# Sequence changes in a minibinder against a Burkholderiaceae D15 domain protein

The target is a bacterial surface antigen (D15) domain-containing protein from Burkholderiaceae.

Target sequence: MYAARGFTWIPLTHTLILGLRLDTKFSTGDIPFYAQPYVDLRGVQKGRYQDRNALAAEAELRWDVTPRWSLLGFSGVGKAYGRLQSFSQAQNVQSVGAGFRYLIARKLGVSIGIDVAHSKDQNAFYIQVGSAWR

Starting minibinder: DERDRRERLRLILEELFRAALEFIREHGIPDAAVELRDDDDGLRLTLRFDSNPDFEVAAQVLRRLIEIVRQYA

Here is the predicted structure of the unmutated complex.
């Protein structure tokens, strides 16, 4: 299995940041079904779109409304293909969502927040806690 | 320094991970999942709900996680 993941932040202004993510996974030979690549996007059920290969790209725009509060919006596209469907035949998966973050521990760089996301006929809610939220 | 801060964060998130799992078990929330990721840009704990939980459940989870984080802040 081959995988490449990348994520970068582009400050557009002091308070407006663009995040970009690319996630690619490729597999060969016989692998267990639970190890198959799948489209990893917020709002998409894990394993719903899986095949020999999977691609996902996501953009997130974050607005630091105050030093501690941020609003964010995101959208992503993905595709799973290779064995069950060719690249041209595979469904284009799209997700969109929004959320907020609160910088709860400034010295530790920890934020807590919620994302809501939608894809085709699914909704998902996320509680996120972590560092390095920019 | 930066390694000490990241180590402290890992311990906090591991405690949050356990608390989230306990909460899910206590309240019988079958469509929830908890994941801890250690990425290049930092550590991240994610609770995912594949269905729309009511606001009281979401608020209770948030309140518990906030309480834990504030013990270390």
């Amino acid at each position: 299995m081959y995988a490449a993941r990348g994520f970068t932040w582009i400050p557009l202004t002091h308070t407006l940041i663009l995040g970009l993510r690319l996630d690619t996974k490729f597999s060969t030979g016989d692998i267990p079904f639970y190890a198959q690549p799948y489209v990893d996007l917020r709002g998409v059920q894990k394993g719903r779109y899986q095949d020999r290969n999977a691609l996902a790209a996501e953009a997130e725009l974050r607005w630091d409304v105050t030093p501690r509060w941020s609003l964010l919006g995101f959208s992503g596209v993905g595709k799973a293909y290779g064995r069950l469907q060719s690249f041209s035949q595979a469904q284009n998966v799209q997700s969109v969502g929004a959320g907020f973050r609160y910088l709860i521990a400034r010295k530790l760089g920890v934020s807590i927040g919620i994302d809501v996301a939608h894809s085709k006929d699914q909704n998902a809610f996320y509680i996120q806690v972590g560092s390095a939220w920019r | 320094d930066e390694r000490d801060r990241r180590e402290r964060l890992r311990l906090i998130l591991e405690e949050l991970f356990r608390a989230a799992l306990e909460f899910i078990r206590e309240h019988g929330i079958p469509d929830a999942a908890v994941e801890l990721r250690d990425d290049d840009d930092g550590l991240r704990l994610t609770l995912r709900f594949d269905s729309n939980p009511d606001f009281e459940v979401a608020a209770q989870v948030l309140r518990r996680l906030i309480e834990i984080v504030r013990q270390y802040a």

Nothing here rests on measurement: every structure and outcome is a computed prediction.

1. Arg5Ile/Arg48Met/Phe49Gly/Leu62Lys is predicted to weaken binding greatly relative to the starting design, which remains the baseline. The mutant cannot be placed reliably, so its contacts are unknown. Binder Phe49 (strand 2) and Leu62 (helix 2) originally cover target Ile112, Phe125 and Ile127, a greasy patch that glycine and lysine probably suit poorly.

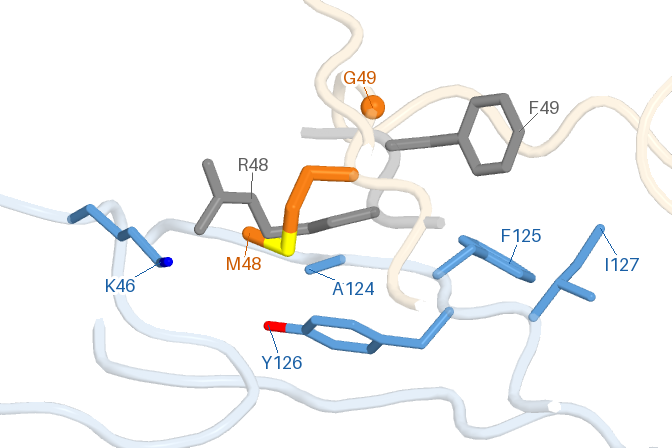
Arg48Met/Phe49Gly overlaid on the baseline complex near target Lys46, Phe125 and Tyr126, with old side chains gray, new ones orange and target residues blue. Each close-up shows one of several predicted models, with close polar atoms joined by dashes; some don't hold up in repeat predictions, and the text doesn't count them.

2. Arg44Phe is predicted to strengthen binding. The arginine on binder strand 2 only grazes the target, whereas phenylalanine lies against target Gln128, Gly130, Ser131 and Ala132. The small residues in this stretch likely leave room for a flat ring. Although binder Thr46 loses its hydrogen bond to target Gln128, binder Arg6 and Leu9 gain contact with target Trp133. This mutant becomes the baseline.

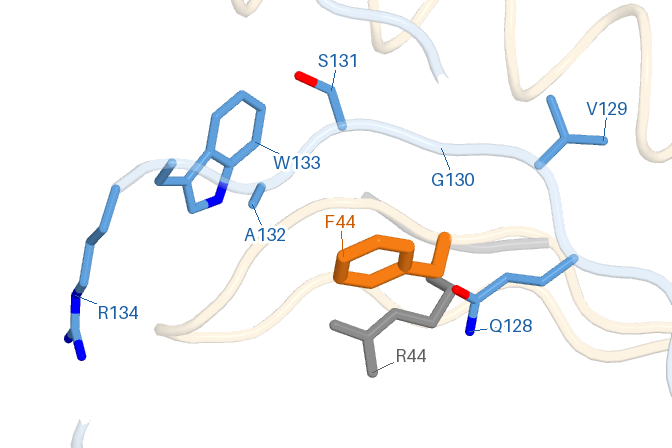
Arg44Phe beside target Gln128 through Arg134.

3. Leu65Val gives a poorer predicted binder. The helix 2 leucine sits at the fringe of target Ile127 and Val129, while valine meets target Ile112. Other contacts appear too, so the contacts do not explain the decline.

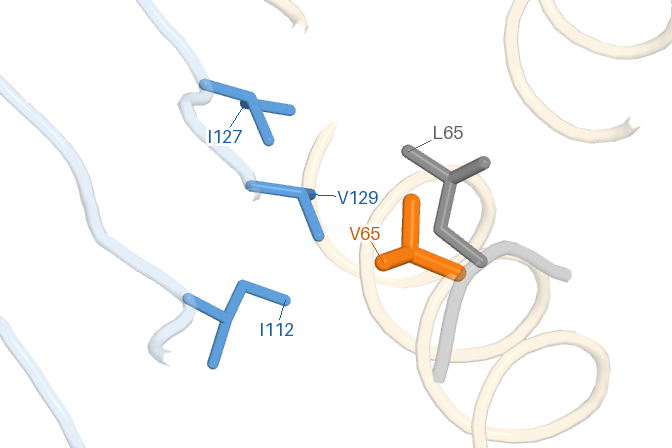
Leu65Val with target Ile112, Ile127 and Val129.

4. With Leu62His, the modelled interaction gets weaker. Histidine keeps the leucine's contacts with target Ile112 and Ile127 and adds Ile114. Burying a polar ring among isoleucines probably costs more than the extra contact returns.

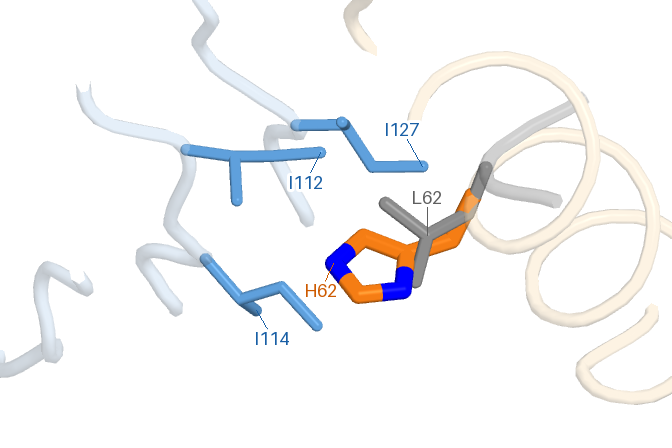
Leu62His with target Ile112, Ile114 and Ile127.

5. Leu16Met/Asp40Pro/Phe44Asn/Phe49Ile is predicted to diminish binding. Binder Asn44 hydrogen-bonds to the backbone of target Ala132 but covers less of the strand than the ring does, and binder Ile49 falls short of target Ile127. Binder Met16 preserves the contact with target Val129, while position 40 hardly engages either way. The missing rings are plausible, unproven causes.

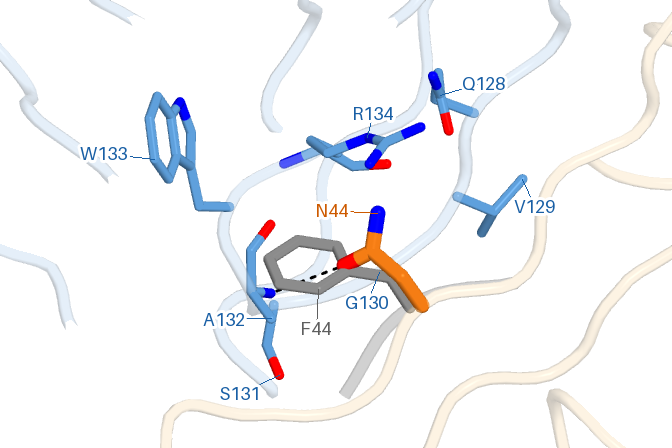
Phe44Asn beside target Gly130, Ser131 and Ala132.

6. Asp40Asn/Leu45Phe/Arg48Ala/Leu62Asp is a far poorer predicted binder. Alanine removes the hydrogen bonds from binder Arg48 to target Val44 and Tyr126, and binder Asp62 largely withdraws from target Ile112 and Ile127. A charge facing that nonpolar patch is a likely liability, even though binder Phe45 adds contact with target Val129.

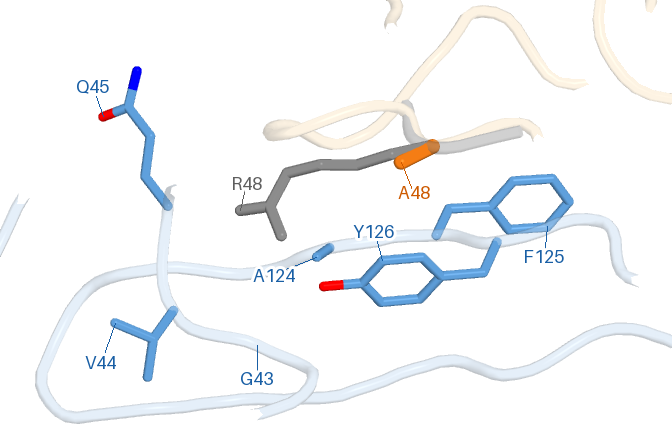
Arg48Ala near target Val44 and Tyr126.

7. Arg5Trp/Arg37Lys/Leu45Ser/Val69Phe is predicted to weaken binding sharply, and no trustworthy bound arrangement emerges. In the baseline, binder Arg5 hydrogen-bonds to target Leu108 and Ser131, binder Leu45 pairs with target Val129, and binder Val69 touches target Ile104. Disturbing any of these, or the binder's fold, could be responsible.

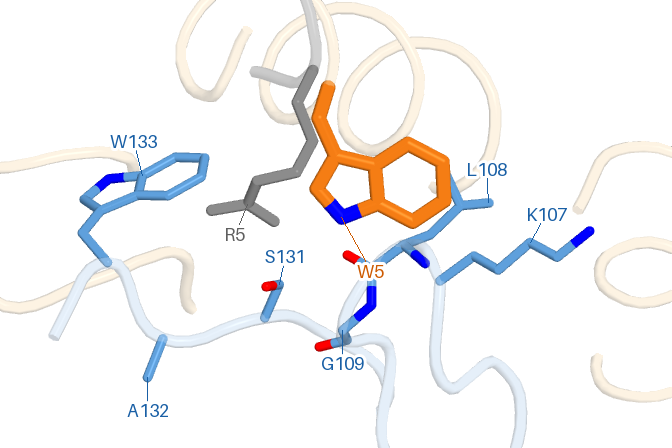
Arg5Trp superimposed on the baseline complex near target Leu108 and Ser131.

8. Phe49Ile alone makes the modelled interaction weaker. Backbone pairing and side-chain contact with target Phe125 survive, but this position's contact with target Ile127 goes. The longer aromatic side chain seems useful for bridging the two, so this change may account for part of mutant 5's decline.

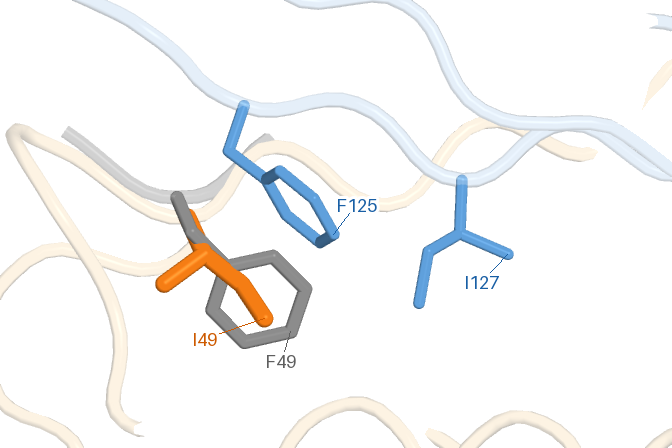
Phe49Ile with target Phe125 and Ile127.

9. Asp41Lys/Leu43Ile/Leu47Val/Ala58Val is predicted to boost binding. In the binder loop before strand 2, Lys41 retains the aspartate's contacts with target Phe7 and Trp133, reaches target Trp9 and forms a salt bridge with target Glu60, albeit near the target's positive Arg42. Binder Ile43 and Val47 maintain the backbone pairing. Val47 gives up side-chain contact with target Ile127, while binder position 58 in helix 2 shifts onto that residue from target Phe125. The salt bridge is an attractive explanation, but no mutant isolates it. All four changes enter the baseline.

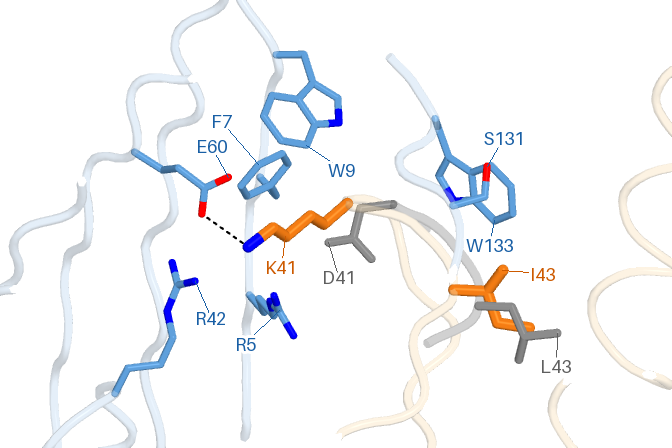
Asp41Lys/Leu43Ile among target Phe7, Trp9, Arg42, Glu60 and Trp133.

10. Arg8Met/Asp40Tyr/Gly42Trp/Arg48Gln is a poorer predicted binder than the new baseline. Binder Trp42 reaches target Phe7, Trp9, Ser131 and Trp133, where glycine offers little. However, binder Arg6, Leu9 and Asp39 lose their contacts with target Trp133, suggesting that the bulky ring displaces existing interactions. Binder Gln48 also lacks the arginine's hydrogen bond to target Val44.

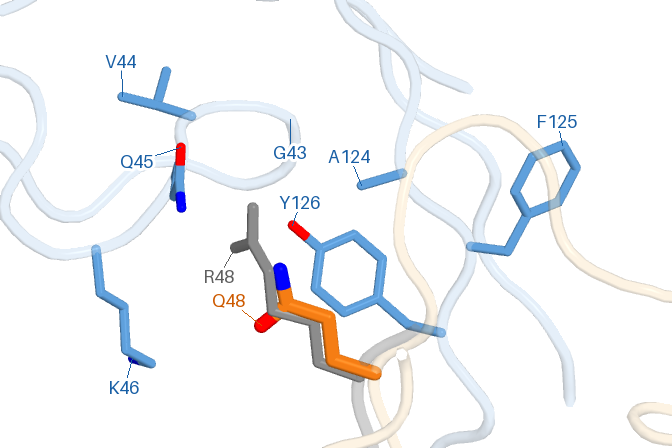
Arg48Gln near target Val44, Lys46 and Tyr126.

11. Arg48Glu leaves predicted binding about the same and is not kept. Glutamate loses the hydrogen bond to target Val44 yet still rests on target Tyr126. Apparently neither that bond nor a positive charge is essential here.

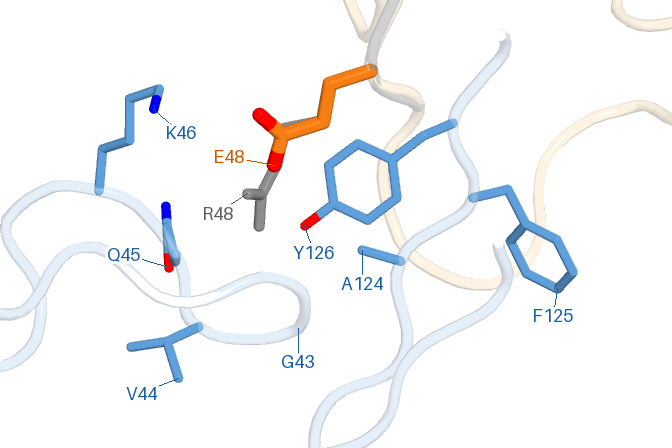
Arg48Glu alongside target Val44, Lys46 and Tyr126.

12. Leu9Ser/Lys41Ile/Phe44Ile/Phe55Glu is predicted to weaken binding. Binder Ile41 forfeits the links to target Trp9, Glu60 and Trp133, and binder Ile44 merely skims the strand. In the binder's helices, Ser9 lets go of target Leu108 and Trp133, and Glu55 leaves target Phe125. Every change removes something, so the blame cannot be assigned.

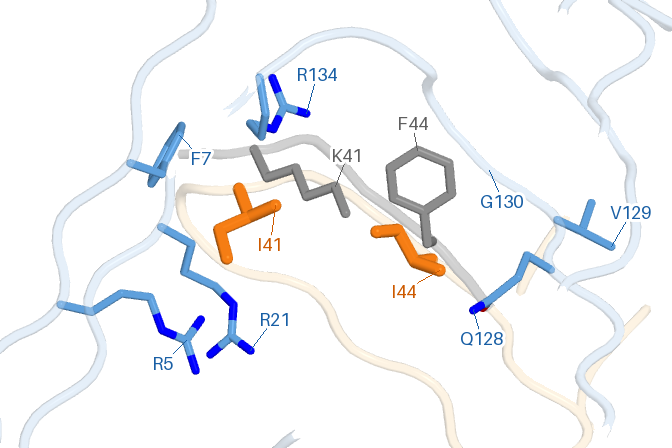
Lys41Ile/Phe44Ile with target Arg5, Phe7, Gln128 and Gly130.

13. The modelled interaction gets weaker with Arg8Tyr/Asp39Val/Val47Ile/Val58Leu. Binder Ile47 adds side-chain contact with target Ile127, and binder positions 8 and 58 keep their partners. The likelier problem is on binder strand 1, where Val39 loses the aspartate's salt bridge to target Arg5 and its hydrogen bond to target Trp133.

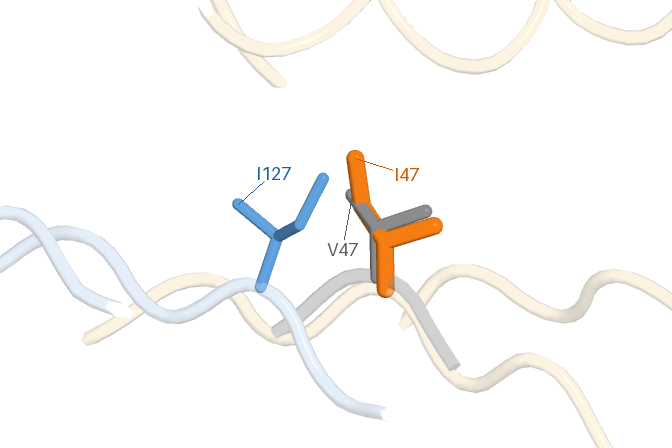
Val47Ile next to target Ile127.

14. Arg37Leu/Phe44Leu/Leu45Tyr/Leu62Ile is predicted to diminish binding severely. Two salt bridges disappear, binder Arg37 to target Asp40 and binder Asp39 to target Arg5. Binder Leu44 contacts target Gln128 and Arg134 instead of Gly130 through Ala132, and binder Ile62 trades target Ile112 for Ile114. Binder Tyr45 gains contact with target Val129, evidently without making up for the rest.

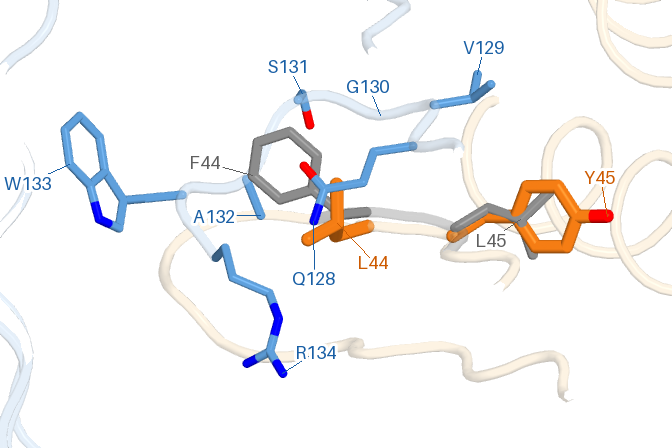
Phe44Leu/Leu45Tyr along target Gln128 through Arg134.

15. Arg5Ser/Leu9Phe/Glu35Ile/Arg48Tyr yields a much poorer predicted binder. Binder Ile35 cannot form the glutamate's salt bridge with target Lys46, and binder position 9 moves from target Leu108 and Trp133 to Val110, Gly130 and Ser131. Binder Tyr48 still lies on target Tyr126. The missing charge pair and looser hold on target Trp133 may both contribute.

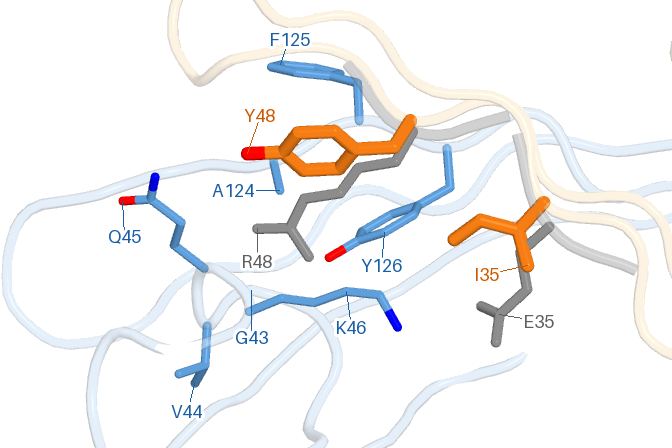
Glu35Ile/Arg48Tyr near target Lys46, Ala124 and Tyr126.

16. Ile66Phe leaves the modelled interaction essentially unchanged, and the baseline stays. This helix 2 ring keeps target Ile104 and Ile112 and adds Tyr102, while binder Arg70 loses target Ile104. The gains and losses may simply cancel.

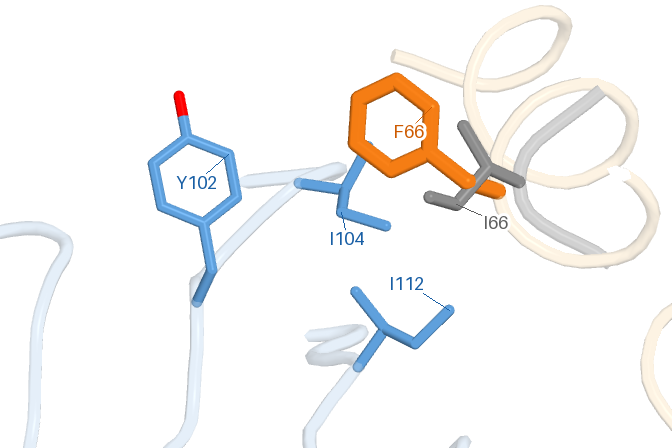
Ile66Phe with target Tyr102, Ile104 and Ile112.

17. Glu35Leu is predicted to weaken binding. The salt bridge from binder strand 1 to target Lys46 vanishes, and leucine finds no lasting partner. Binder helix 1 also loses contacts with target Gly130 and Trp133. As a single change, this strengthens the case for the charge pair removed in mutant 15.

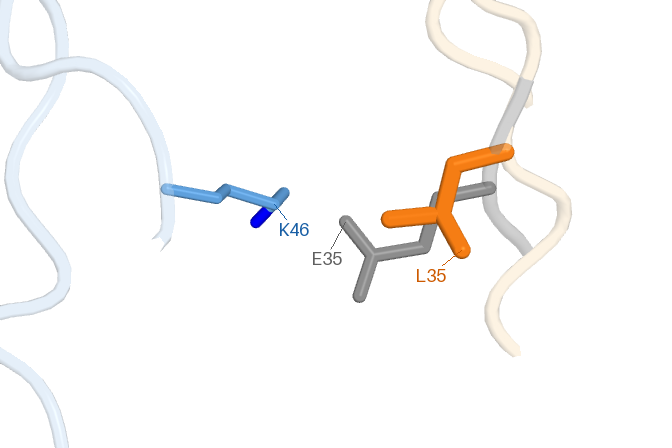
Glu35Leu and target Lys46.

18. Phe44Tyr/Phe49Leu/Val61Ala/Ala73Glu is predicted to diminish binding. Binder Tyr44 retains only target Ala132 of the phenylalanine's partners, and binder Ala61 scarcely reaches target Ile127, which valine covers. Binder Leu49 still spans target Phe125 and Ile127, and binder Glu73 picks up target Ala105. Reduced packing at binder positions 44 and 61 is a reasonable guess at the cause.

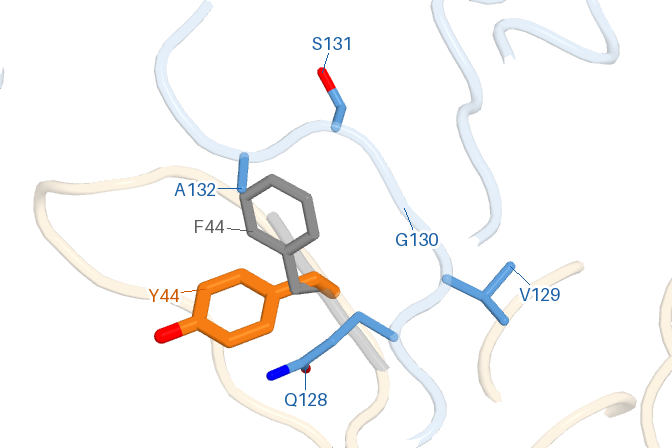
Phe44Tyr beside target Gln128 through Ala132.

The best design overall is mutant 9, which carries Asp41Lys/Leu43Ile/Arg44Phe/Leu47Val/Ala58Val relative to the start and is a far better predicted binder.

Final sequence: DERDRRERLRLILEELFRAALEFIREHGIPDAAVELRDDDKGIFLTVRFDSNPDFEVVAQVLRRLIEIVRQYA

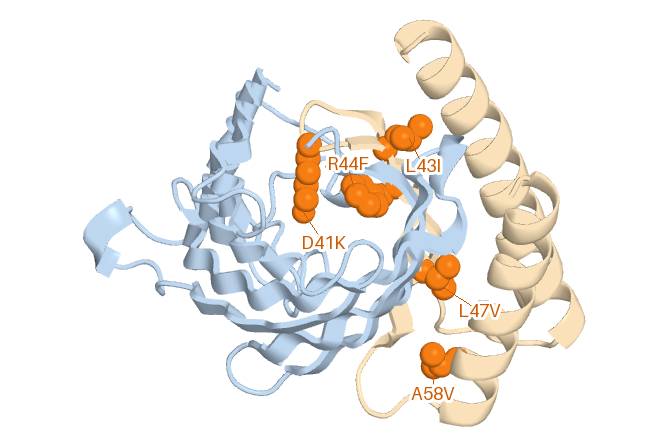
The final complex, with the target pale blue, the binder pale orange and side chains that differ from the start as orange spheres.

For this target, the predictions favor a binder strand whose positions 43, 45, 47 and 49 pair backbone to backbone with target Ser131, Val129, Ile127 and Phe125. They favor phenylalanine at binder position 44, over target Gly130 through Ala132, and at 49, across target Phe125 and Ile127. Binder helix 2 does best with nonpolar side chains facing target Ile104, Ile112 and Ile127, including leucine at binder positions 62 and 65, while helix 1 covers target Leu108, Val129 and Trp133.

Around that core, the predictions favor complementary charges. Binder Glu35 opposite target Lys46 has support from a single change. Binder Arg37, Asp39 and Lys41, opposite target Asp40, Arg5 and Glu60, have support only from combined changes. Binder position 48 tolerates glutamate, and 66 tolerates phenylalanine. The predictions argue against polar or charged groups in the isoleucine patch, greasy replacements for salt bridges, and new contacts gained at the expense of those around target Trp133.